# Changing an antibody Fv against a PTS EIIB domain

The surface this binder covers takes in a loop, the end of a helix with the strand after it, and the C-terminal tail of the target, a PTS EIIB type-3 domain-containing protein from Microbacterium sp. Nothing here is measured at the bench: all structures and effects on binding are computed predictions.

Target sequence: MRILVICGAGASSTFVAQRLRSAAAASGVHVEVAAGTEDTLAGITEPVDIVLVGPHLESEFQRIRTVASAHESIAVLLPPDAFEDRDGSRILQLATAARAASVTE

Starting design: VH: EVQLVQSGAEVKKPGASVKVSCEASGYTFTIPTANWVRQATGQGPEWMGWMWLFNGSAGYAQKFQGRVTLTGDTSISTAYMELSSLRSEDTAVYYCARREYTDTGNRQRFRRLWGRGTLVTVSS VL: DIVMTQSPSILSASVGDRVTITCRASQTIDILLAWYQQKPAEAPKLLIYKASTLASGVPSRFSGSGSGTEFTLTISSLQPDDFGIYYCQQQFDRQLNFGQGTKVEIK

The two are predicted to dock like this:
Amino acid sequence: MRILVICGAGASSTFVAQRLRSAAAASGVHVEVAAGTEDTLAGITEPVDIVLVGPHLESEFQRIRTVASAHESIAVLLPPDAFEDRDGSRILQLATAARAASVTE
Amino acid sequence: EVQLVQSGAEVKKPGASVKVSCEASGYTFTIPTANWVRQATGQGPEWMGWMWLFNGSAGYAQKFQGRVTLTGDTSISTAYMELSSLRSEDTAVYYCARREYTDTGNRQRFRRLWGRGTLVTVSS
Amino acid sequence: DIVMTQSPSILSASVGDRVTITCRASQTIDILLAWYQQKPAEAPKLLIYKASTLASGVPSRFSGSGSGTEFTLTISSLQPDDFGIYYCQQQFDRQLNFGQGTKVEIK
């Protein structure tokens, strides 16, 4: 599973990405996590399964979601309190739950 | 509705190659990912690989690495699977699997679509 | 690759029996598991997706359960039409890895 994190300022994306890697390792889940920007999404060279969007990008979310959908990626707007999740388990659950909810027959 | 149309059945000799096509029709945008699965008589389905039509990025199952090549043509929404150095054990039905996307404004939804299969017979 | 392991490989049963098939994944796949039924000379047919959601037109005697790495397909009362081979398949990532199959045959 490949996850791209977009939180605006690059430092926030890096912290979320590291928490996701830690949560995945603790759960025995194989994930590849990258931190980036909207330009990263627009210029991706490998498929991305989930795009996590930082709460500060709410006004841009619908546009990011449209780009993500064209690449078969699920876009998730993180709630404002998502960064209170120190071990990354809640953020990982939000990502996987959104992907599961998108699956139909 | 999106439909997947695969190319017709083929008969090949050992050592030849085969190229199977999978066209997505009845939809207004490119479906970027294509997967390929085969099933020989009396065996379970085997995943062969995926390919991303936008730039040709691909991932292959270890069993098929080096013999299978996945390609695509986004202008006609068609994916291709080519298997080289054919053997009798490659006699199987080959399926493409792609996704149909729907966005209702509230939810992104992906439905998996399967082609009807292409019988490839390898006979000496 | 995510490895999917089914048990048993062969299951002999009578009409009316409760049948249970298990599938184990080599890593957690959340609930992203599908079950297929295949009859002789036919393509596999989707029975269940997301571990427990029945596909359209599938009889209610079929049920699925599980999450993480352990999954179960149950047929509550086996019917003559249910003999065949059953496959699990992970839907967690872009790969379409299948289990090796469970053949359900007449006792």

Numbering is sequential along each chain, rather than by an antibody scheme. Binder residues are labelled heavy or light, and the starting design serves as the initial running best.

## Heavy I31S + F110A

Heavy I31 grazes target E72. Heavy F110 packs against target E72 and I74, and its backbone hydrogen-bonds to S102 and T104. What is this pair likely to do to binding?

Result: Likely nothing, so the running best stands. Heavy S31 still grazes E72, and heavy A110 keeps the backbone bonds. Heavy Y101 takes over the packing on E72 and I74, which may compensate for the missing ring.

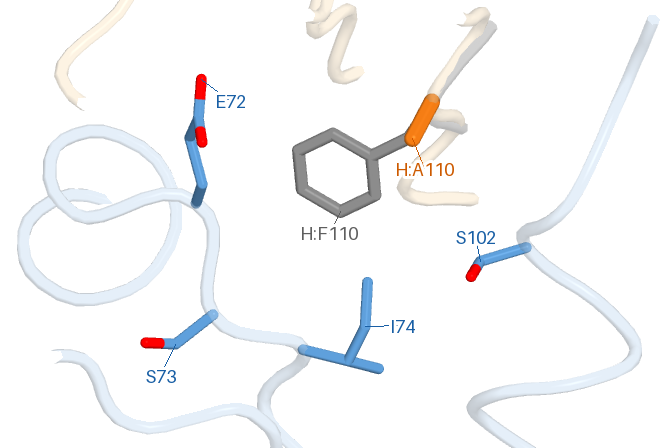
Heavy F110A beside target E72, I74 and S102, with the old side chain gray, the new one orange and target residues blue. The close-ups each come from a single predicted structure, whose polar contacts are dashed; the description keeps to bonds found in a majority of the models.

## Heavy W50Y + F110L

Heavy W50 rests on target P47, and heavy F110 on target E72 and I74. Would ordering this variant be expected to give a better binder?

Result: No, a predicted equivalent, which is not kept. Heavy Y50 only brushes P47, while heavy L110 retains I74 and the backbone bonds. Those bonds need no particular side chain, which may explain the tolerance at 110.

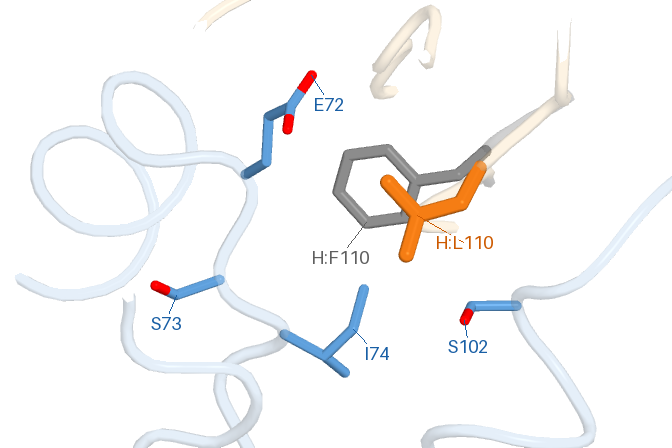
Heavy F110L beside target E72, I74 and S102.

## Heavy Q108W + R111P

Heavy Q108 packs against target R65 and I74 and hydrogen-bonds to S69 and the backbone of S73 and A75. Heavy R111 skims target T104 and E105. Do these changes make a weaker binder in the model?

Result: Yes, a weaker predicted binder. The pose shifts, heavy W108 bonds through its backbone to S102 and T104, and heavy P111 has no lasting contact. Tryptophan probably cannot reproduce the amide's bonds, though proline may also distort the loop.

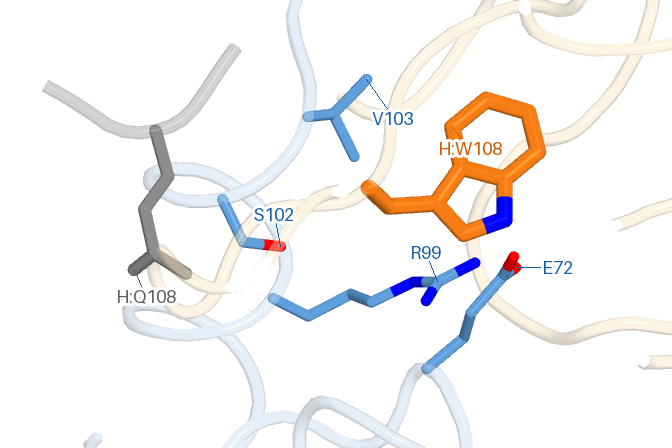
Heavy Q108W with target E72, R99, S102 and V103, the old binder overlaid on the new pose.

## Heavy W52N + F54K

Heavy W52 covers target I44 through P47 and H71, and heavy F54 lies against target A70 and H71. Would this pair likely compromise the binder's hold?

Result: Yes, it likely would. Neither new residue keeps steady contact, suggesting that polar side chains poorly replace this broad aromatic packing.

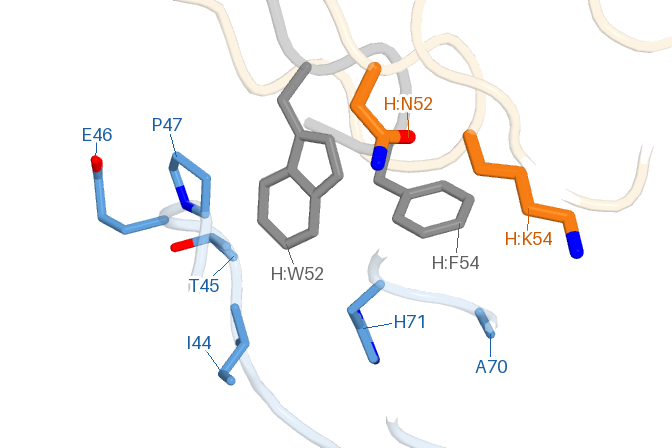
Heavy W52N + F54K beside target I44 through P47, A70 and H71.

## Heavy T33I + Y101F

Heavy T33 hydrogen-bonds to target E72, while heavy Y101 both bonds to and packs against target S69. What is the likely effect on binding?

Result: Binding is likely enhanced, and both changes enter the running best. Heavy I33 packs on P47, and heavy F101 on S69, E72 and I74. Wider nonpolar packing seems to outweigh the lost hydrogen bonds, though neither change is tested alone.

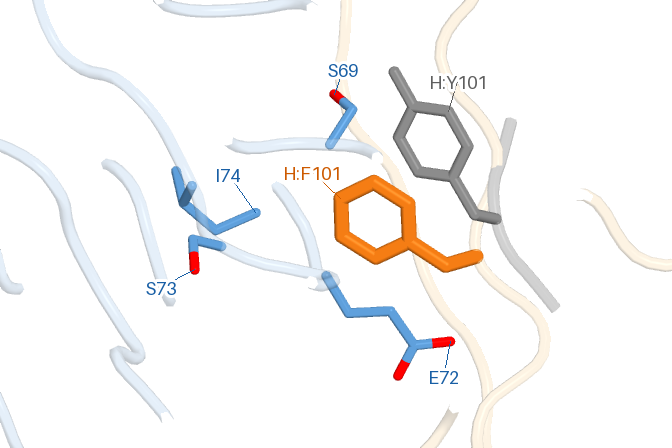
Heavy Y101F beside target S69, E72 and I74.

## Heavy R99N + light S56R

In the running best, heavy R99 forms a salt bridge with target E72 while lying near the like-charged target R99. Light S56 hydrogen-bonds to target E105. Should this variant be a better binder?

Result: No, it is predicted to be far worse. The model cannot place it reliably. Losing the salt bridge or crowding the tail with arginine could be responsible.

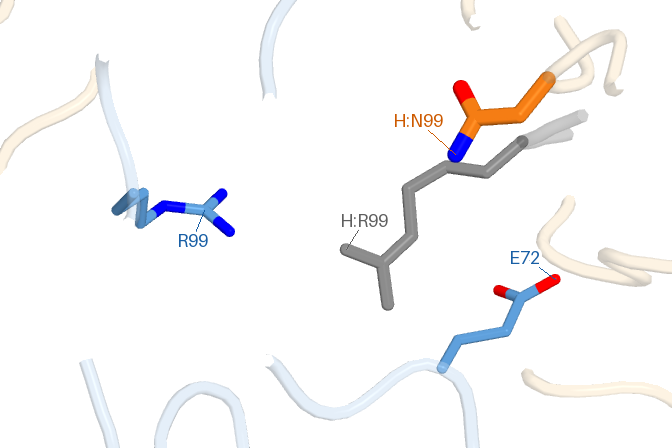
Heavy R99N, overlaid on the earlier pose, with target E72 and R99.

## Heavy F101L + R111Q

Heavy F101 packs against target S69, E72 and I74, and heavy R111 lightly touches target T104 and E105. Is this variant predicted to bind more weakly?

Result: Yes, predicted binding is much weaker, and no dependable pose emerges. Since heavy R111 makes so little contact, the missing ring is the likelier cause.

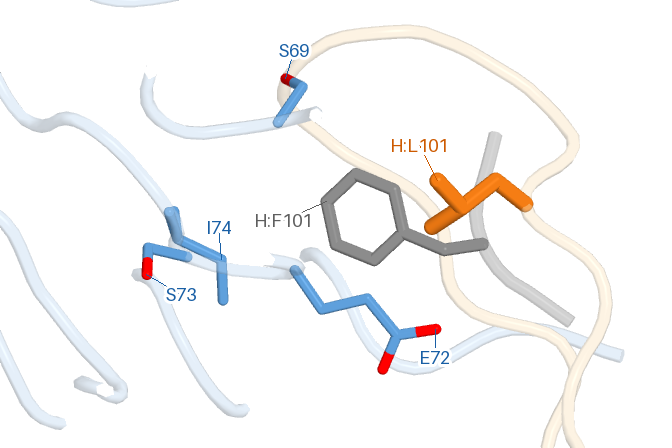
Heavy F101L beside target S69, E72 and I74.

## Heavy F101H + light Y49N

Heavy F101 sits against target S69, E72 and I74, while light Y49 lies along target V103 through E105. Would the hold likely suffer?

Result: Yes, probably severely. The binder's placement becomes uncertain. Two packing residues become more polar at once, and either could matter.

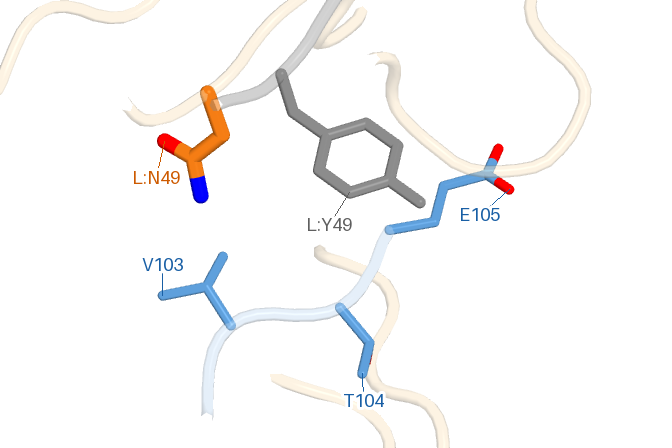
Light Y49N, overlaid on the earlier pose, with target V103, T104 and E105.

## Heavy S57R + light F92L

Heavy S57 brushes target T45 through P47. Light F92 packs on target M1 and V29, and its backbone bonds to target R99. What are these changes likely to do to binding?

Result: Likely nothing, and neither is kept. Heavy R57 gains a salt bridge with E46 and a bond to the T45 backbone, while light L92 loses only V29. The effects may cancel, or both may be small.

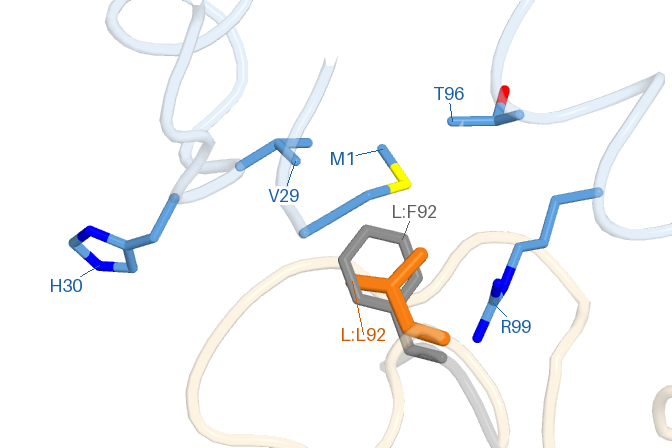
Light F92L beside target M1, V29 and R99.

## Heavy F54P + light D93N

Heavy F54 now packs only on target H71, and light D93 grazes target M1 and R99. Would you expect a better binder from this pair?

Result: No, the model expects an equivalent one, so the running best stays. Light N93 remains marginal and heavy P54 loses contact, but heavy P32 picks up H71. The ring at 54 appears dispensable here.

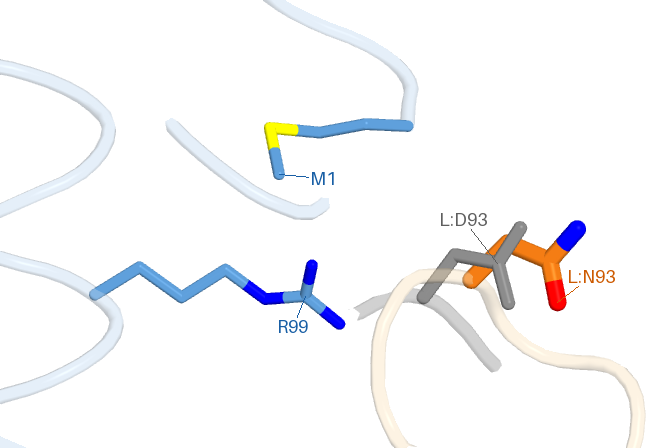
Light D93N beside target M1 and R99.

## Heavy R99F + F101R

Heavy R99 pairs with target E72, and heavy F101 packs on target S69, E72 and I74. Does exchanging their side chains weaken predicted binding?

Result: Yes, it is predicted to be far weaker. Heavy F99 scarcely reaches E72, heavy R101 packs only on S69, and heavy D103 loses target R65 and S69. Charge and ring apparently cannot trade places.

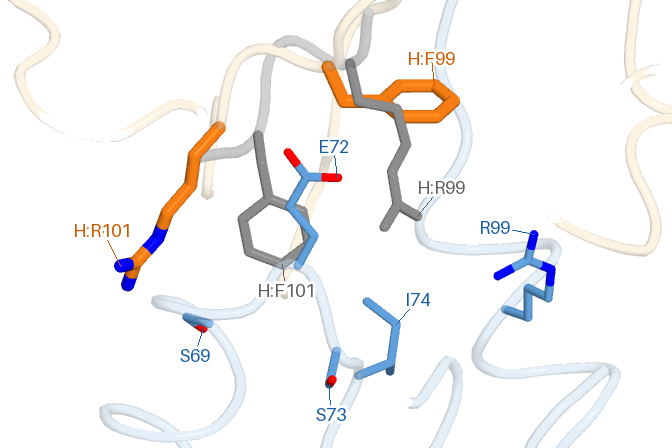
Heavy R99F + F101R beside target S69, E72, I74 and R99.

## Heavy T30L + F54H

Heavy T30 skims target A70 and E72, and heavy F54 rests on target H71. Is this pair likely to loosen the hold?

Result: Yes, the predicted hold is far poorer, with no trustworthy pose. The old contacts do not explain this, since the ring at 54 was removed earlier without evident cost.

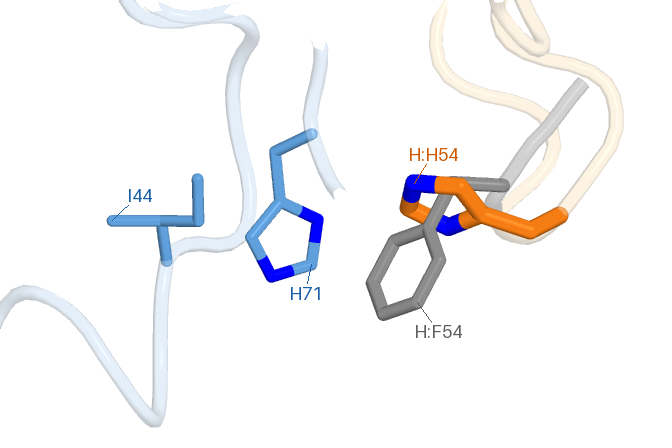
Heavy F54H, overlaid on the earlier pose, with target I44 and H71.

## Heavy F101H + F110L

Heavy F101 packs against target S69, E72 and I74. Heavy F110 now packs on target S102 and V103, with backbone bonds to S102 and T104. How is binding likely to respond?

Result: It is likely diminished greatly, and the model settles on no clear pose. Heavy F110L was tolerated in the starting background, so suspicion falls on the polar histidine at 101.

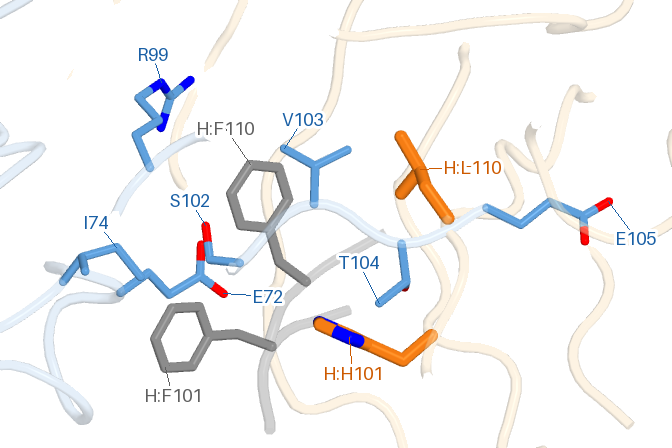
Heavy F101H + F110L, overlaid on the earlier pose, with target E72, I74 and S102 through E105.

## Heavy D103E + light D30N

Heavy D103 forms a salt bridge with target R65 and bonds to and packs on S69. Light D30 grazes target T96. Would ordering this variant likely give a better binder?

Result: No, a predicted equivalent, which is set aside. Heavy E103 loses S69 but keeps the salt bridge, and light N30 hydrogen-bonds to T96. Either acid seems able to serve R65.

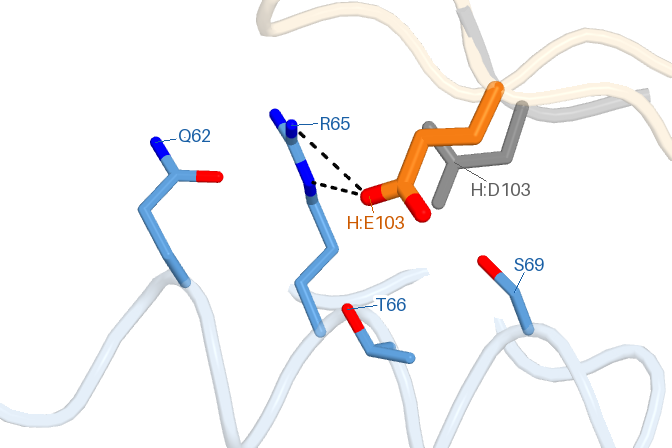
Heavy D103E beside target R65 and S69.

## Light Y49I + F92Y

Light Y49 covers target V103 through E105, and light F92 packs on target M1 and V29. Does the model make this a weaker binder?

Result: Yes, a much weaker one in the prediction. Light I49 keeps only T104, and light Y92 trades V29 for a bond to the target H30 backbone. Heavy F101 also loses target I74, so the cost may be spread across the interface.

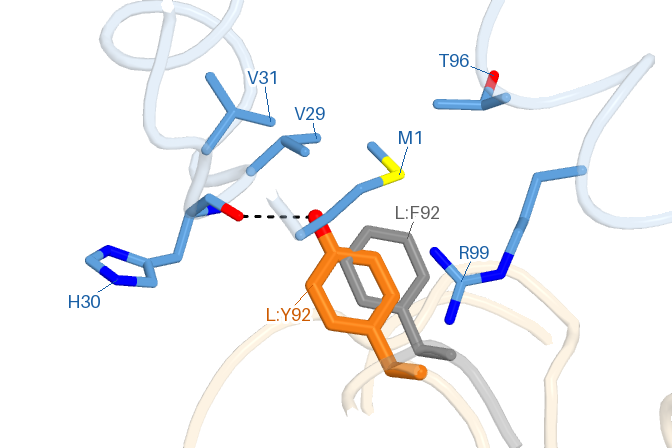
Light F92Y beside target M1, V29, H30 and R99.

## Heavy S57T + light Y49S

Heavy S57 lightly touches target T45 through P47, and light Y49 packs along target V103 through E105. Would these changes likely compromise the hold?

Result: Unlikely; the hold probably stays the same, as does the running best. Heavy T57 bonds to the T45 backbone, and light S49 touches only E105. Losing this tyrosine is thus tolerable in one pairing, and may not by itself explain the other results at 49.

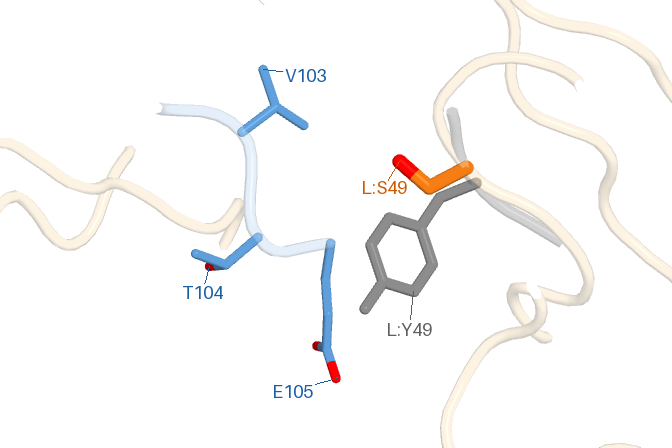
Light Y49S beside target V103, T104 and E105.

## Heavy D103Q + light I31Y

Heavy D103 engages target R65 and S69, and light I31 packs on target A100. What is this pair likely to do to binding?

Result: Likely diminish it sharply. Light Y31 still packs on A100, but heavy Q103 hardly reaches R65 or S69, and heavy F101 loses target E72 and I74. Since glutamate was tolerated, the lost charge is a plausible cause, though the bulkier tyrosine may contribute.

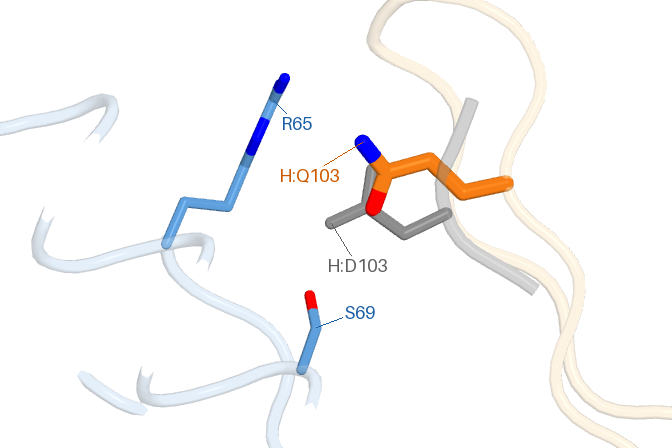
Heavy D103Q beside target R65 and S69.

## Heavy I31A + R107I

Heavy I31 grazes target E72, and heavy R107 hydrogen-bonds to the target A101 backbone. Should this variant be a better binder?

Result: Yes, a better predicted binder, and both changes are kept. Heavy I107 only brushes target R65. Heavy A31 and I33 now pack on E72, I33 adds a backbone bond to it, and heavy P32 reaches target H71, although heavy F101 loses E72 and I74. Alanine may let CDR-H1 sit closer, and removing arginine may ease repulsion near R65; the two effects are not separated.

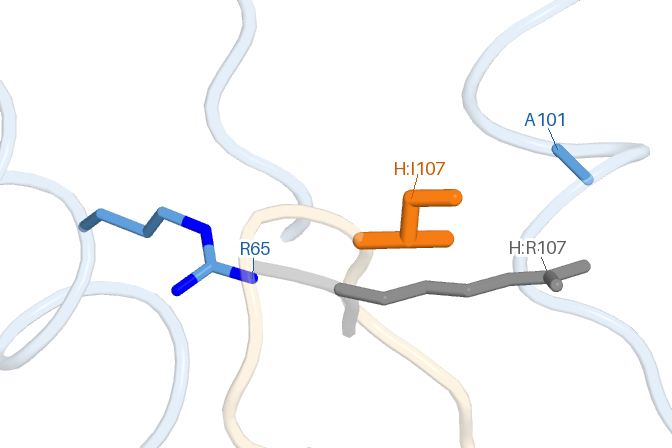
Heavy R107I beside target R65 and A101.

## What the target wants

The overall best carries heavy I31A + T33I + Y101F + R107I. It is predicted to bind far better than the start, with a confidently modelled interface.

Final design: VH: EVQLVQSGAEVKKPGASVKVSCEASGYTFTAPIANWVRQATGQGPEWMGWMWLFNGSAGYAQKFQGRVTLTGDTSISTAYMELSSLRSEDTAVYYCARREFTDTGNIQRFRRLWGRGTLVTVSS VL: DIVMTQSPSILSASVGDRVTITCRASQTIDILLAWYQQKPAEAPKLLIYKASTLASGVPSRFSGSGSGTEFTLTISSLQPDDFGIYYCQQQFDRQLNFGQGTKVEIK

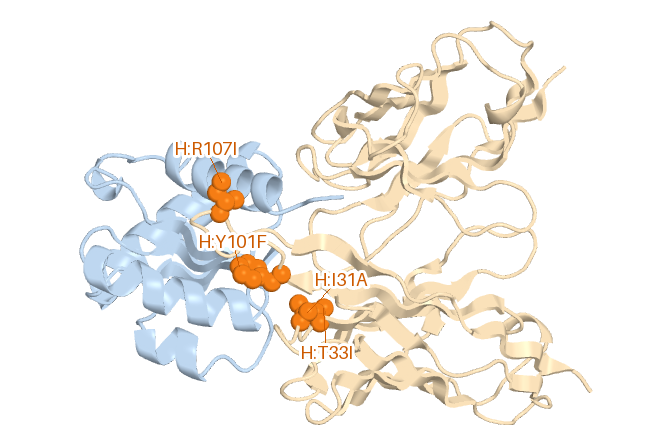
The final complex, target pale blue and binder pale orange, with changed side chains as orange spheres.

The predictions favor nonpolar packing around target P47, H71 and E72, supplied by a small heavy A31, an aliphatic I33 and the broad ring of W52. They also favor keeping heavy R99 for its salt bridge with E72. Around target S69, they favor phenylalanine at heavy 101 and the hydrogen-bonding amide of heavy Q108. An acid at heavy 103 looks prudent, although its salt bridge to target R65 is not a steady feature of the final model.

The target's tail is held by the backbone of heavy 110 and by light Y49, K50 and S56. Heavy 110 accepts smaller side chains in the starting background, and new polar bonds from heavy 57 or light 30 bring no net predicted gain.

The predictions argue against leucine, histidine or arginine at heavy 101, removing the charge at heavy 99 or 103, making heavy 52 and 54 polar together, and combining heavy Q108W + R111P. Because every variant carries two changes, each single-position preference remains an inference.